# Tuning a nanobody against a DUF2000 domain-containing protein

The surface this nanobody covers on its target, a DUF2000 domain-containing protein, spans a helix bearing histidine and glutamates, a neighboring stretch with proline, methionine and glutamine, and a small polar patch. Every verdict on binding here comes from a prediction about the interface, and the structures too are computed rather than measured.

Target sequence: MSIEENKCVMIIDSTLPLGLIANTSAILGITLGHKLNSIIGEDLIDASQTKHLGITNIPIPILNGSTTTIHEVLEKIKNNNWNDLVIVDFSNTAQTCKDYQIYKEKVKSIPSAMFQYLGIGLYGSSRKINKLTGNMPLLR

Starting nanobody: QVQLVESGGGLVQPGRSLRLSCAASGYNFSNYVMAWYRQAPGKQRELVASILTPSRTYYADSVKGRFTISRDNGKNTVYLQMNSLKPEDTAVYYCNVGSGDYWGQGTQVTVSS

Here is the predicted structure of the unmutated complex.
């Protein structure tokens, strides 16, 4: 029972092409790995004395979603004032920009309701994460 | 090839109504945010309304209560019902999908006595 512990999930638009699903999860994972000091395990040495870099030490299930379900989740977090959750998003705006400075300028002019989300990553209390995502199936 | 075609603009007197349509083709946009923007001469393009689902809509303060956005996913089309039109609503109206790079050519709305 890990209810007292934290949980990490991703919600990704299942209608995306396979390559874009993979890229979206990679981008979300990079930010989560950077923001969360405790989710990368130590480097390992195998029986041949070869070093393997540490990877995530927790599961990161990827849930089947859509921009609609992502908006619903984000709205619930806001309405419950769950400011302690770590949230990273990746949108069509981010995906289509050539560089980060262009992305930065576009985001300034986009209301939250206008984002076309490709995916989000969530980290925090297992109780809060389960309440937000408990009915969502895994991405197959 | 994706195309967005706006229609329904025209010249109307203040207080009258217009209904704009934007027909999308070349892709199914049912899961996309669709939106109406407008641009008056000498001003920046501004968001007027957006819709994802019938219960998830957004309106600029200047048009709340007067404009209604809707969509018909079977026709891949978004609509803007514009009531109680004012001279300040005069602009070229554009539709947009997914907050992305696809824009129509626009339709002119002129509200003048």
């Amino acid at each position: 029972m890990s209810i007292e512990e934290n949980k990490c999930v991703m919600i990704i638009d299942s209608t995306l092409p396979l390559g874009l699903i993979a890229n979206t999860s990679a981008i979300l994972g990079i930010t989560l790995g950077h923001k969360l000091n405790s989710i990368i395990g130590e480097d390992l040495i195998d029986a041949s004395q070869t070093k393997h870099l540490g990877i995530t030490n927790i599961p990161i299930p990827i849930l089947n979603g859509s921009t609609t379900t992502i908006h619903e989740v984000l709205e619930k977090i806001k309405n419950n004032n769950w400011n302690d959750l770590v949230i990273v998003d990746f949108s069509n705006t981010a995906q289509t920009c050539k560089d980060y400075q262009i992305y930065k300028e576009k985001v300034k002019s986009i209301p939250s309701a206008m984002f076309q989300y490709l995916g989000i990553g969530l980290y925090g209390s297992s109780r809060k994460i389960n309440k937000l995502t408990g009915n969502m199936p895994l991405l197959r | 090839q994706v195309q967005l075609v706006e229609s329904g603009g025209g010249l109307v007197q203040p207080g009258r109504s217009l209904r704009l349509s934007c027909a999308a083709s070349g892709y199914n946009f049912s899961n996309y945010v669709m939106a109406w923007y407008r641009q008056a001469p000498g001003k920046q393009r501004e968001l007027v309304a957006s819709i994802l689902t019938p219960s998830r809509t957004y309106y600029a303060d200047s048009v709340k209560g007067r404009f209604t956005i809707s969509r018909d996913n079977g026709k891949n089309t978004v609509y803007l019902q514009m009531n109680s039109l004012k001279p300040e609503d005069t602009a070229v109206y554009y539709c947009n999908v997914g907050s992305g790079d696809y824009w129509g050519q626009g339709t002119q709305v002129t509200v003048s006595s």

Numbering runs sequentially along each chain and follows no antibody scheme. All mutations are in the binder, and each step starts from the running best.

## L52I+S99N

Binder Leu52 in CDR2 rests against target Thr67 and Thr68, while Ser99 in CDR3 hydrogen-bonds to the target's Met114 backbone. If only improved variants fit the budget, does L52I+S99N qualify?

It qualifies: predicted binding rises sharply, and this becomes the running best. Ile52 meets target His71 and Met114, while Asn99 keeps the backbone bond and reaches target Ile110. A closer fit around the methionine may explain the gain, though neither mutation can be credited alone.

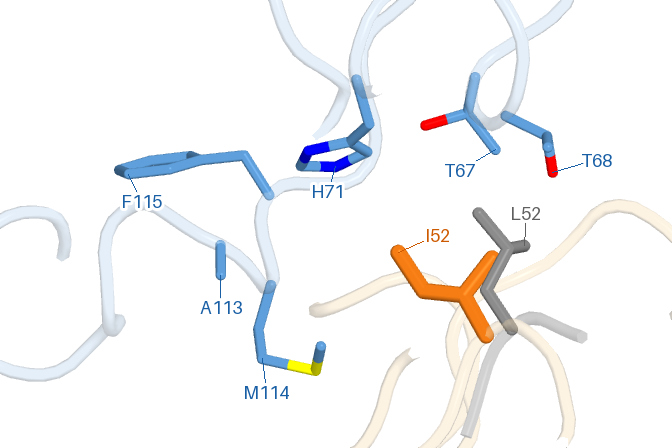
L52I, with the old side chain gray, the new one orange, and target residues including His71 and Met114 blue. Only one of the repeated predictions is pictured each time, with dashes for its possible hydrogen bonds; a bond that most other predictions lack is treated as absent in the text.

## I52S+Y58W

In CDR2, Ile52 touches target His71 and Met114, and Tyr58 lies against target Pro111 and Met114. Would I52S+Y58W bind better or worse than the running best?

Much worse, by prediction, with no reliable placement on the target. Serine may give up nonpolar contact, or tryptophan may crowd its site.

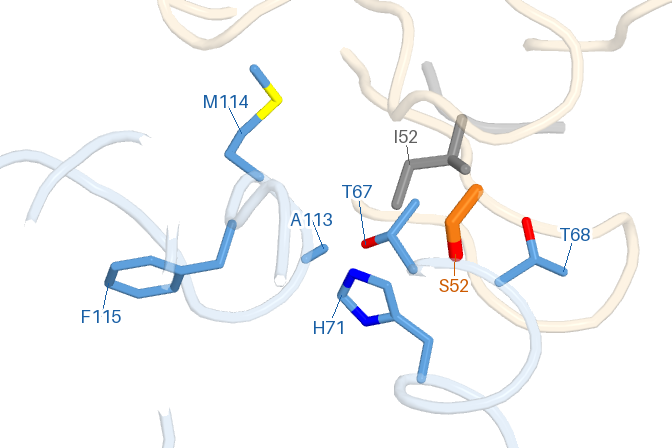
I52S beside target Thr68, His71 and Met114.

## V33I+T57M

Val33 in CDR1 contacts target Gln116 and bonds to it through the backbone, while Thr57 in CDR2 grazes target Met114. Is V33I+T57M likely to hurt the interaction?

Yes, it is predicted to hurt badly, and the binding position becomes uncertain. Both side chains grow, so either might run out of room.

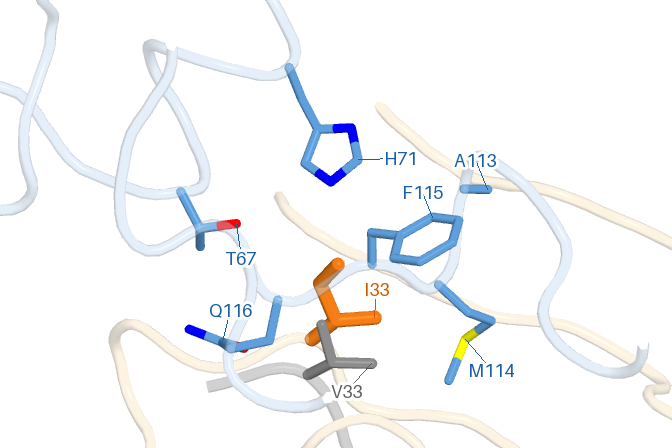
V33I near target Met114, Phe115 and Gln116.

## R56L+Y58K

Arg56 in CDR2 forms a salt bridge with target Glu75, and binder Tyr58 covers target Pro111 and Met114. What does R56L+Y58K do to binding?

Predicted binding weakens. Leu56 lies along target His71, Glu72 and Glu75, Lys58 meets target Ala113, and binder Asn99 loses its backbone bond. The new contacts apparently cannot replace the lost charge pairing and aromatic packing.

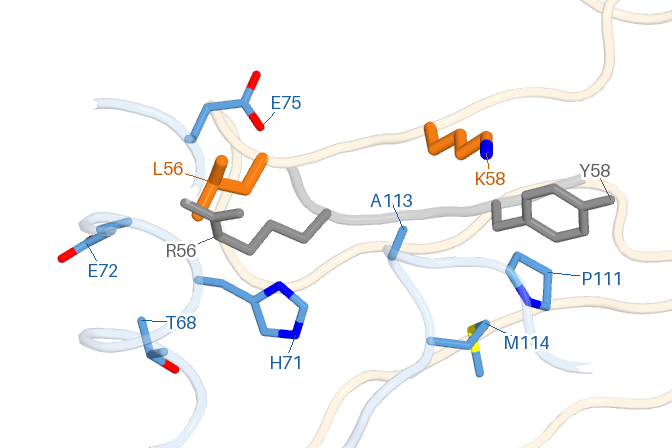
R56L+Y58K with target Glu75, Pro111 and Ala113.

## V33F+I51V

Binder Val33 sits against target Gln116, while Ile51 in CDR2 only brushes target Met114. What happens to affinity with V33F+I51V?

Computed affinity falls steeply, and no dependable complex emerges. A phenyl ring may be too bulky beside the backbone bond at position 33, though trimming Ile51 could also unsettle CDR2.

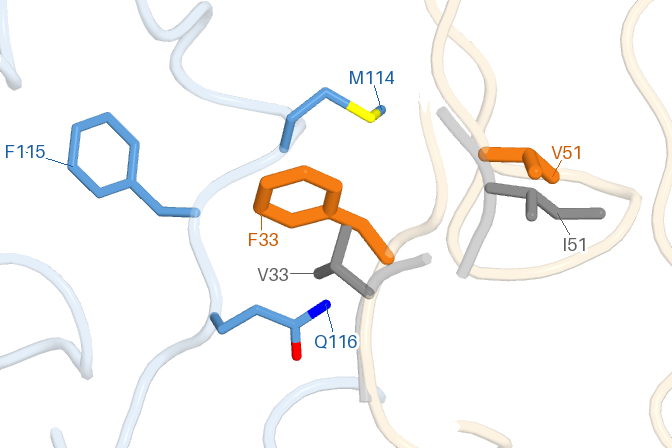
V33F+I51V with target Met114, Phe115 and Gln116.

## R56L

Binder Arg56 pairs with target Glu75. On a budget reserved for improvements, does R56L alone make the cut?

It does not, as predicted binding goes down. The binder shifts, with Leu56 against target Glu72. Leucine cannot complement an acidic surface, so losing the salt bridge is the likely cost.

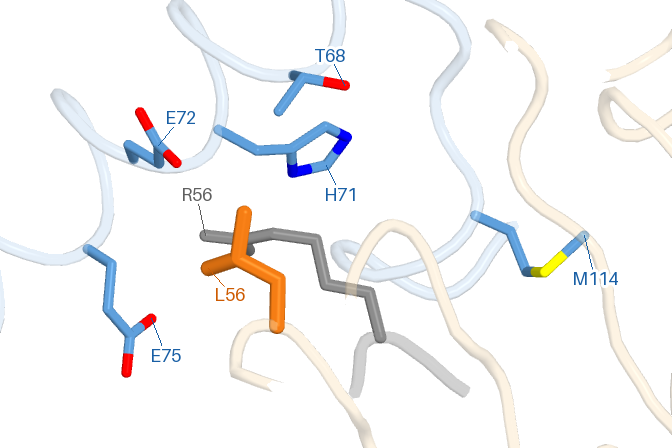
R56L facing target His71, Glu72 and Glu75.

## N99I

Binder Asn99 touches target Ile110 and hydrogen-bonds to the target's Met114 backbone. Is N99I a better or worse variant to order?

Far worse: modelled binding drops and the docking is unresolved. Isoleucine is similar in size but has no side-chain hydrogen-bonding group, which suggests that this site needs polarity.

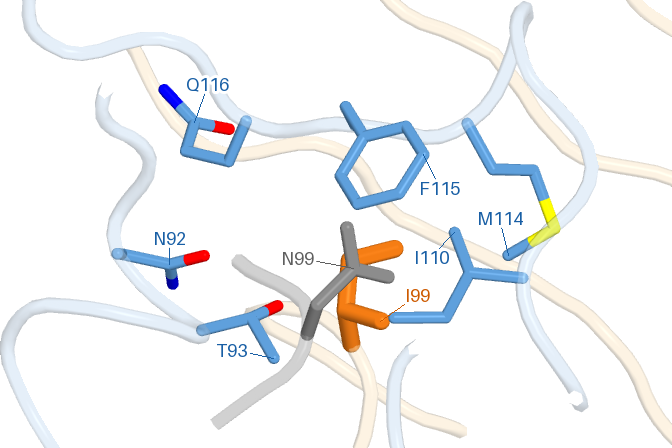
N99I among target Thr93, Ile110 and Met114.

## I52L+N99Y

Binder Ile52 contacts target His71 and Met114, and binder Asn99 engages target Ile110 and Met114. Should I52L+N99Y be expected to harm binding?

Yes, the predicted harm is large, leaving no trustworthy pose. Tyrosine may not fit where serine and asparagine do, but its effect is not separated from the return to leucine.

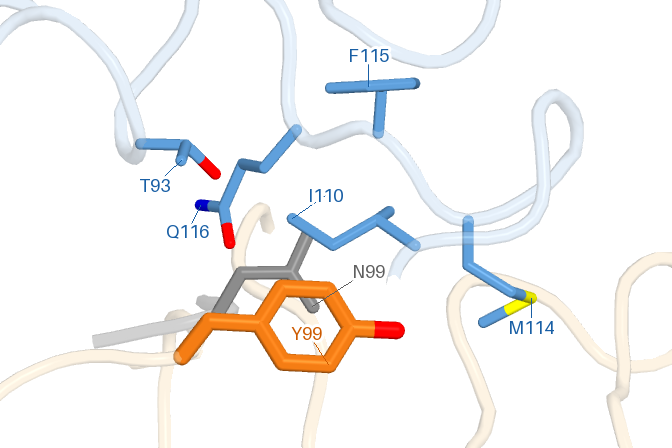
N99Y near target Thr93, Ile110 and Met114.

## R56N

Binder Arg56 offers its positive charge to target Glu75. What consequence does R56N have?

Binding is predicted to become weaker. Asn56 only skims target His71 and Ala113. Polarity alone seems insufficient without arginine's reach and charge.

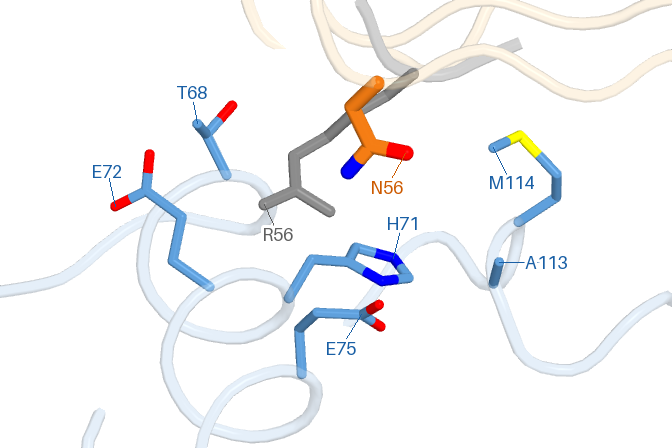
R56N with target His71, Glu75 and Ala113.

## R56H

The long side chain of binder Arg56 bridges to target Glu75. How does affinity respond to R56H?

Predicted affinity falls. His56 hydrogen-bonds to that glutamate, and binder Ile52 loses touch with target Met114. A mostly neutral histidine probably makes a weaker partner for the carboxylate.

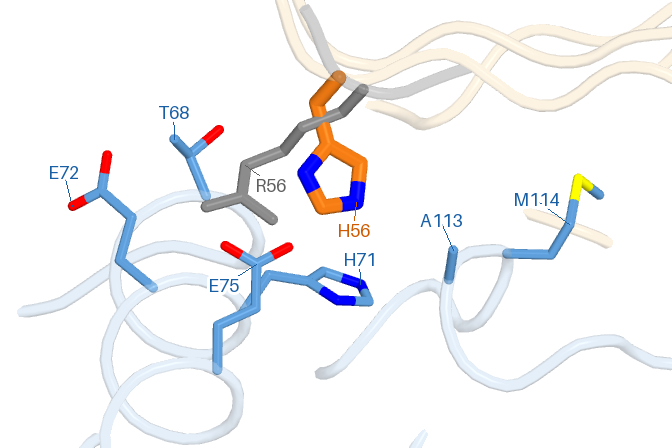
R56H beside target His71, Glu72 and Glu75.

## Y58S

The ring of binder Tyr58 leans on target Pro111 and Met114. If only stronger binders get funded, does Y58S qualify?

No, computed binding plunges, and the nanobody cannot be placed with confidence. Serine probably leaves a nonpolar patch uncovered, a loss that could also have contributed in R56L+Y58K.

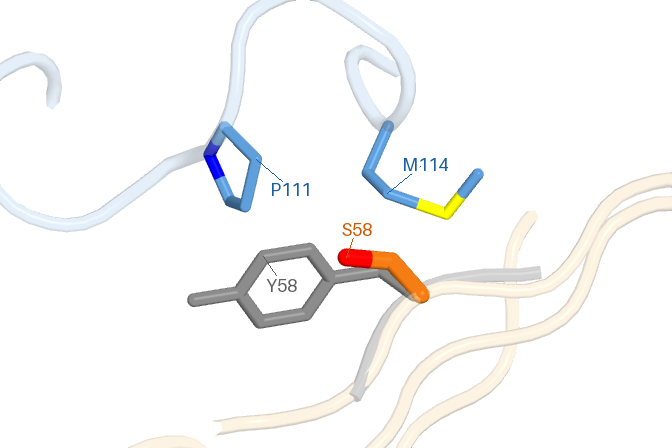
Y58S laid onto the earlier design's pose, with target Pro111 and Met114.

## T53I

Thr53 in CDR2 makes only glancing contact with target Thr68. Does T53I bind better or worse than the running best?

Better: predicted binding improves, and the mutation is carried forward. Ile53 settles against target Glu72 as the pose shifts. Binder Asn31 gains hydrogen bonds to target Ser66 and Thr68, while binder Ile52 and Tyr58 leave target Met114. The benefit may come from both added nonpolar surface and the repositioning of CDR1.

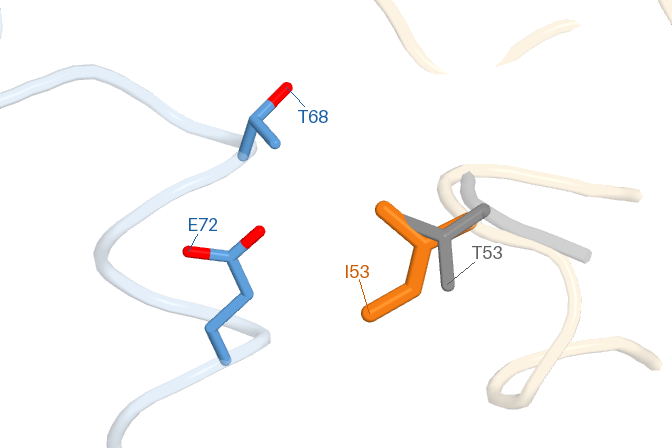
T53I with target Thr68 and Glu72, the old binder laid onto the new pose.

## N31L+V33I

In CDR1, Asn31 bonds to target Ser66 and Thr68, Val33 touches target Met114, and both make backbone bonds to target Gln116. Is N31L+V33I likely to damage the interaction?

Yes, severely in the prediction, with no settled binding mode. Leucine cannot make asparagine's side-chain bonds, and isoleucine may crowd the interface. Either could be responsible.

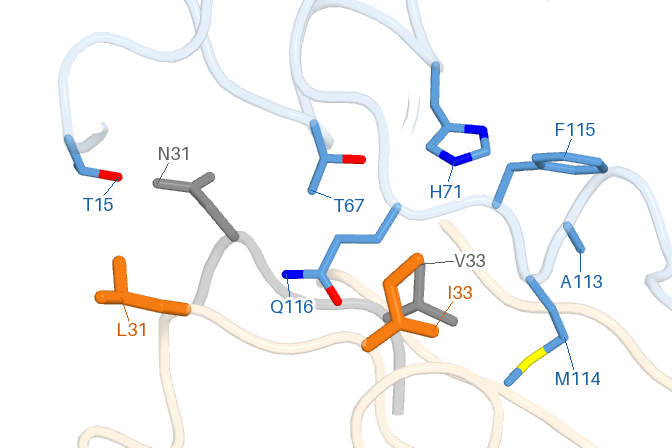
N31L+V33I near target Thr67, Met114 and Gln116.

## Y32F

Tyr32 in CDR1 lies against target Gln116. What effect does Y32F have on binding?

Modelled binding becomes much weaker, and the complex is poorly defined. Only a hydroxyl is removed, and the contacts do not explain so large a loss.

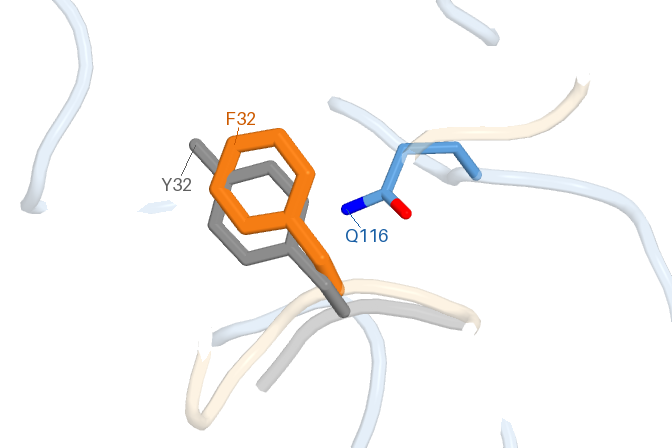
Y32F beside target Gln116.

## Y32F+D101E

Binder Tyr32 contacts target Gln116, and Asp101 in CDR3 hydrogen-bonds to target Asn92. What happens to affinity with Y32F+D101E?

Expected affinity drops greatly, without a credible pose. Y32F alone already does this, so the step shows only that the longer acid brings no rescue.

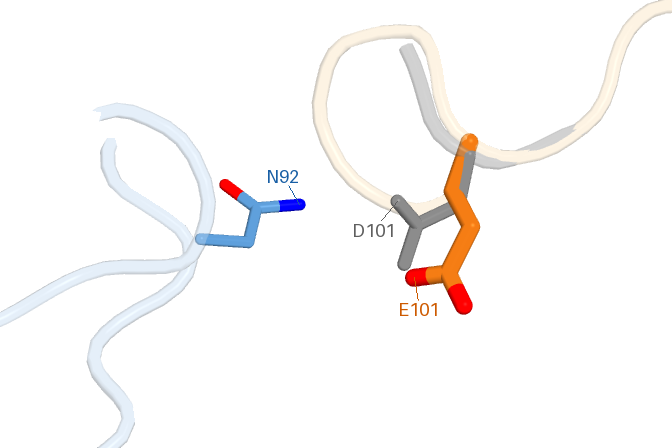
D101E laid onto the earlier design's pose, beside target Asn92.

## Y27F

Tyr27 in CDR1 scarcely reaches target Thr15. Does Y27F earn a place in a budget limited to improvements?

It does: predicted binding goes up, making this the running best. Phe27 has no steady target contact, but target Thr68 trades its bond with binder Asn31 for a backbone bond with binder Ser30. The gain may be indirect, through the shape of CDR1.

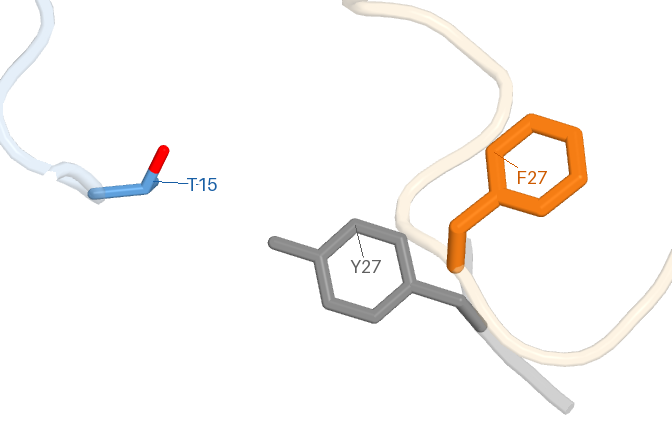
Y27F with target Thr15.

## S55T

Ser55 in CDR2 lightly brushes target Glu75. Would an S55T variant bind better or worse?

Neither: predicted binding is about the same, so the running best keeps serine. Threonine makes the same marginal contact, and its extra methyl seems to add nothing.

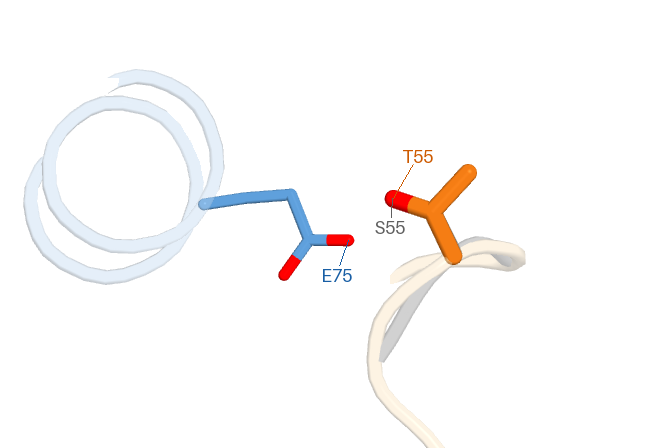
S55T near target Glu75.

## R56L with Ile53 and Phe27 present

Binder Arg56 now lies along target His71, Glu75 and Ala113, hydrogen-bonding to the histidine and salt-bridging to the glutamate. Is R56L likely to hurt here?

Yes, predicted binding declines. Leu56 keeps the packing but not the polar bonds, and binder Ile53 loses target Glu72. Packing alone again appears insufficient.

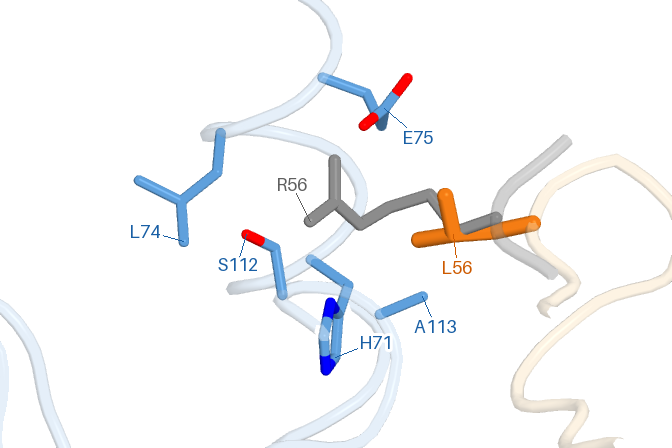
R56L against target His71, Glu75 and Ala113.

## What this target wants

The best design overall carries Y27F+L52I+T53I+S99N. It is predicted to bind far better than the start, with moderate confidence in the modelled interface.

Final sequence: QVQLVESGGGLVQPGRSLRLSCAASGFNFSNYVMAWYRQAPGKQRELVASIIIPSRTYYADSVKGRFTISRDNGKNTVYLQMNSLKPEDTAVYYCNVGNGDYWGQGTQVTVSS

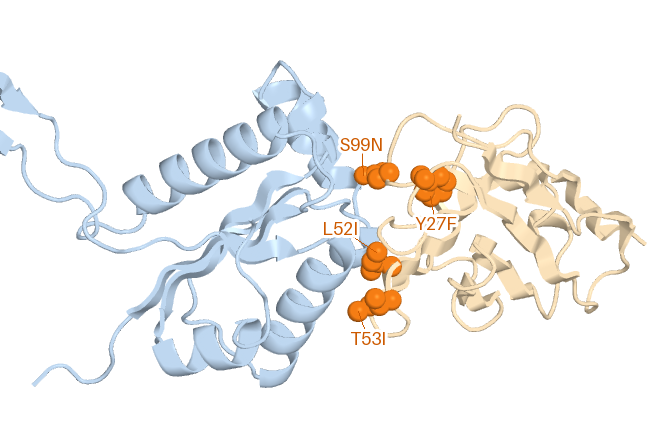
The whole final complex, with the target pale blue, the binder pale orange and the mutated side chains as orange spheres.

The predictions favor surrounding target Met114 and Pro111 with binder Val33, Tyr37, Leu47, Ser50 and an aromatic Tyr58. Alongside these, they favor a compact polar Asn99, which ends up hydrogen-bonded to target Thr93. Along the target helix, they prefer branched nonpolar side chains at binder positions 52 and 53, and a long, positive Arg56 for target Glu75. Ile52 and Asn99 show their gain only as a pair.

In CDR1, the favored design keeps the backbone bonds from Asn31 and Val33 to target Gln116, with tyrosine at 32 but phenylalanine at 27. The predictions argue against neutral replacements for binder Arg56, serine at 58, isoleucine at 99 and removing the Tyr32 hydroxyl. Extra bulk at binder position 33 also looks risky, although it appears only in combination with other mutations.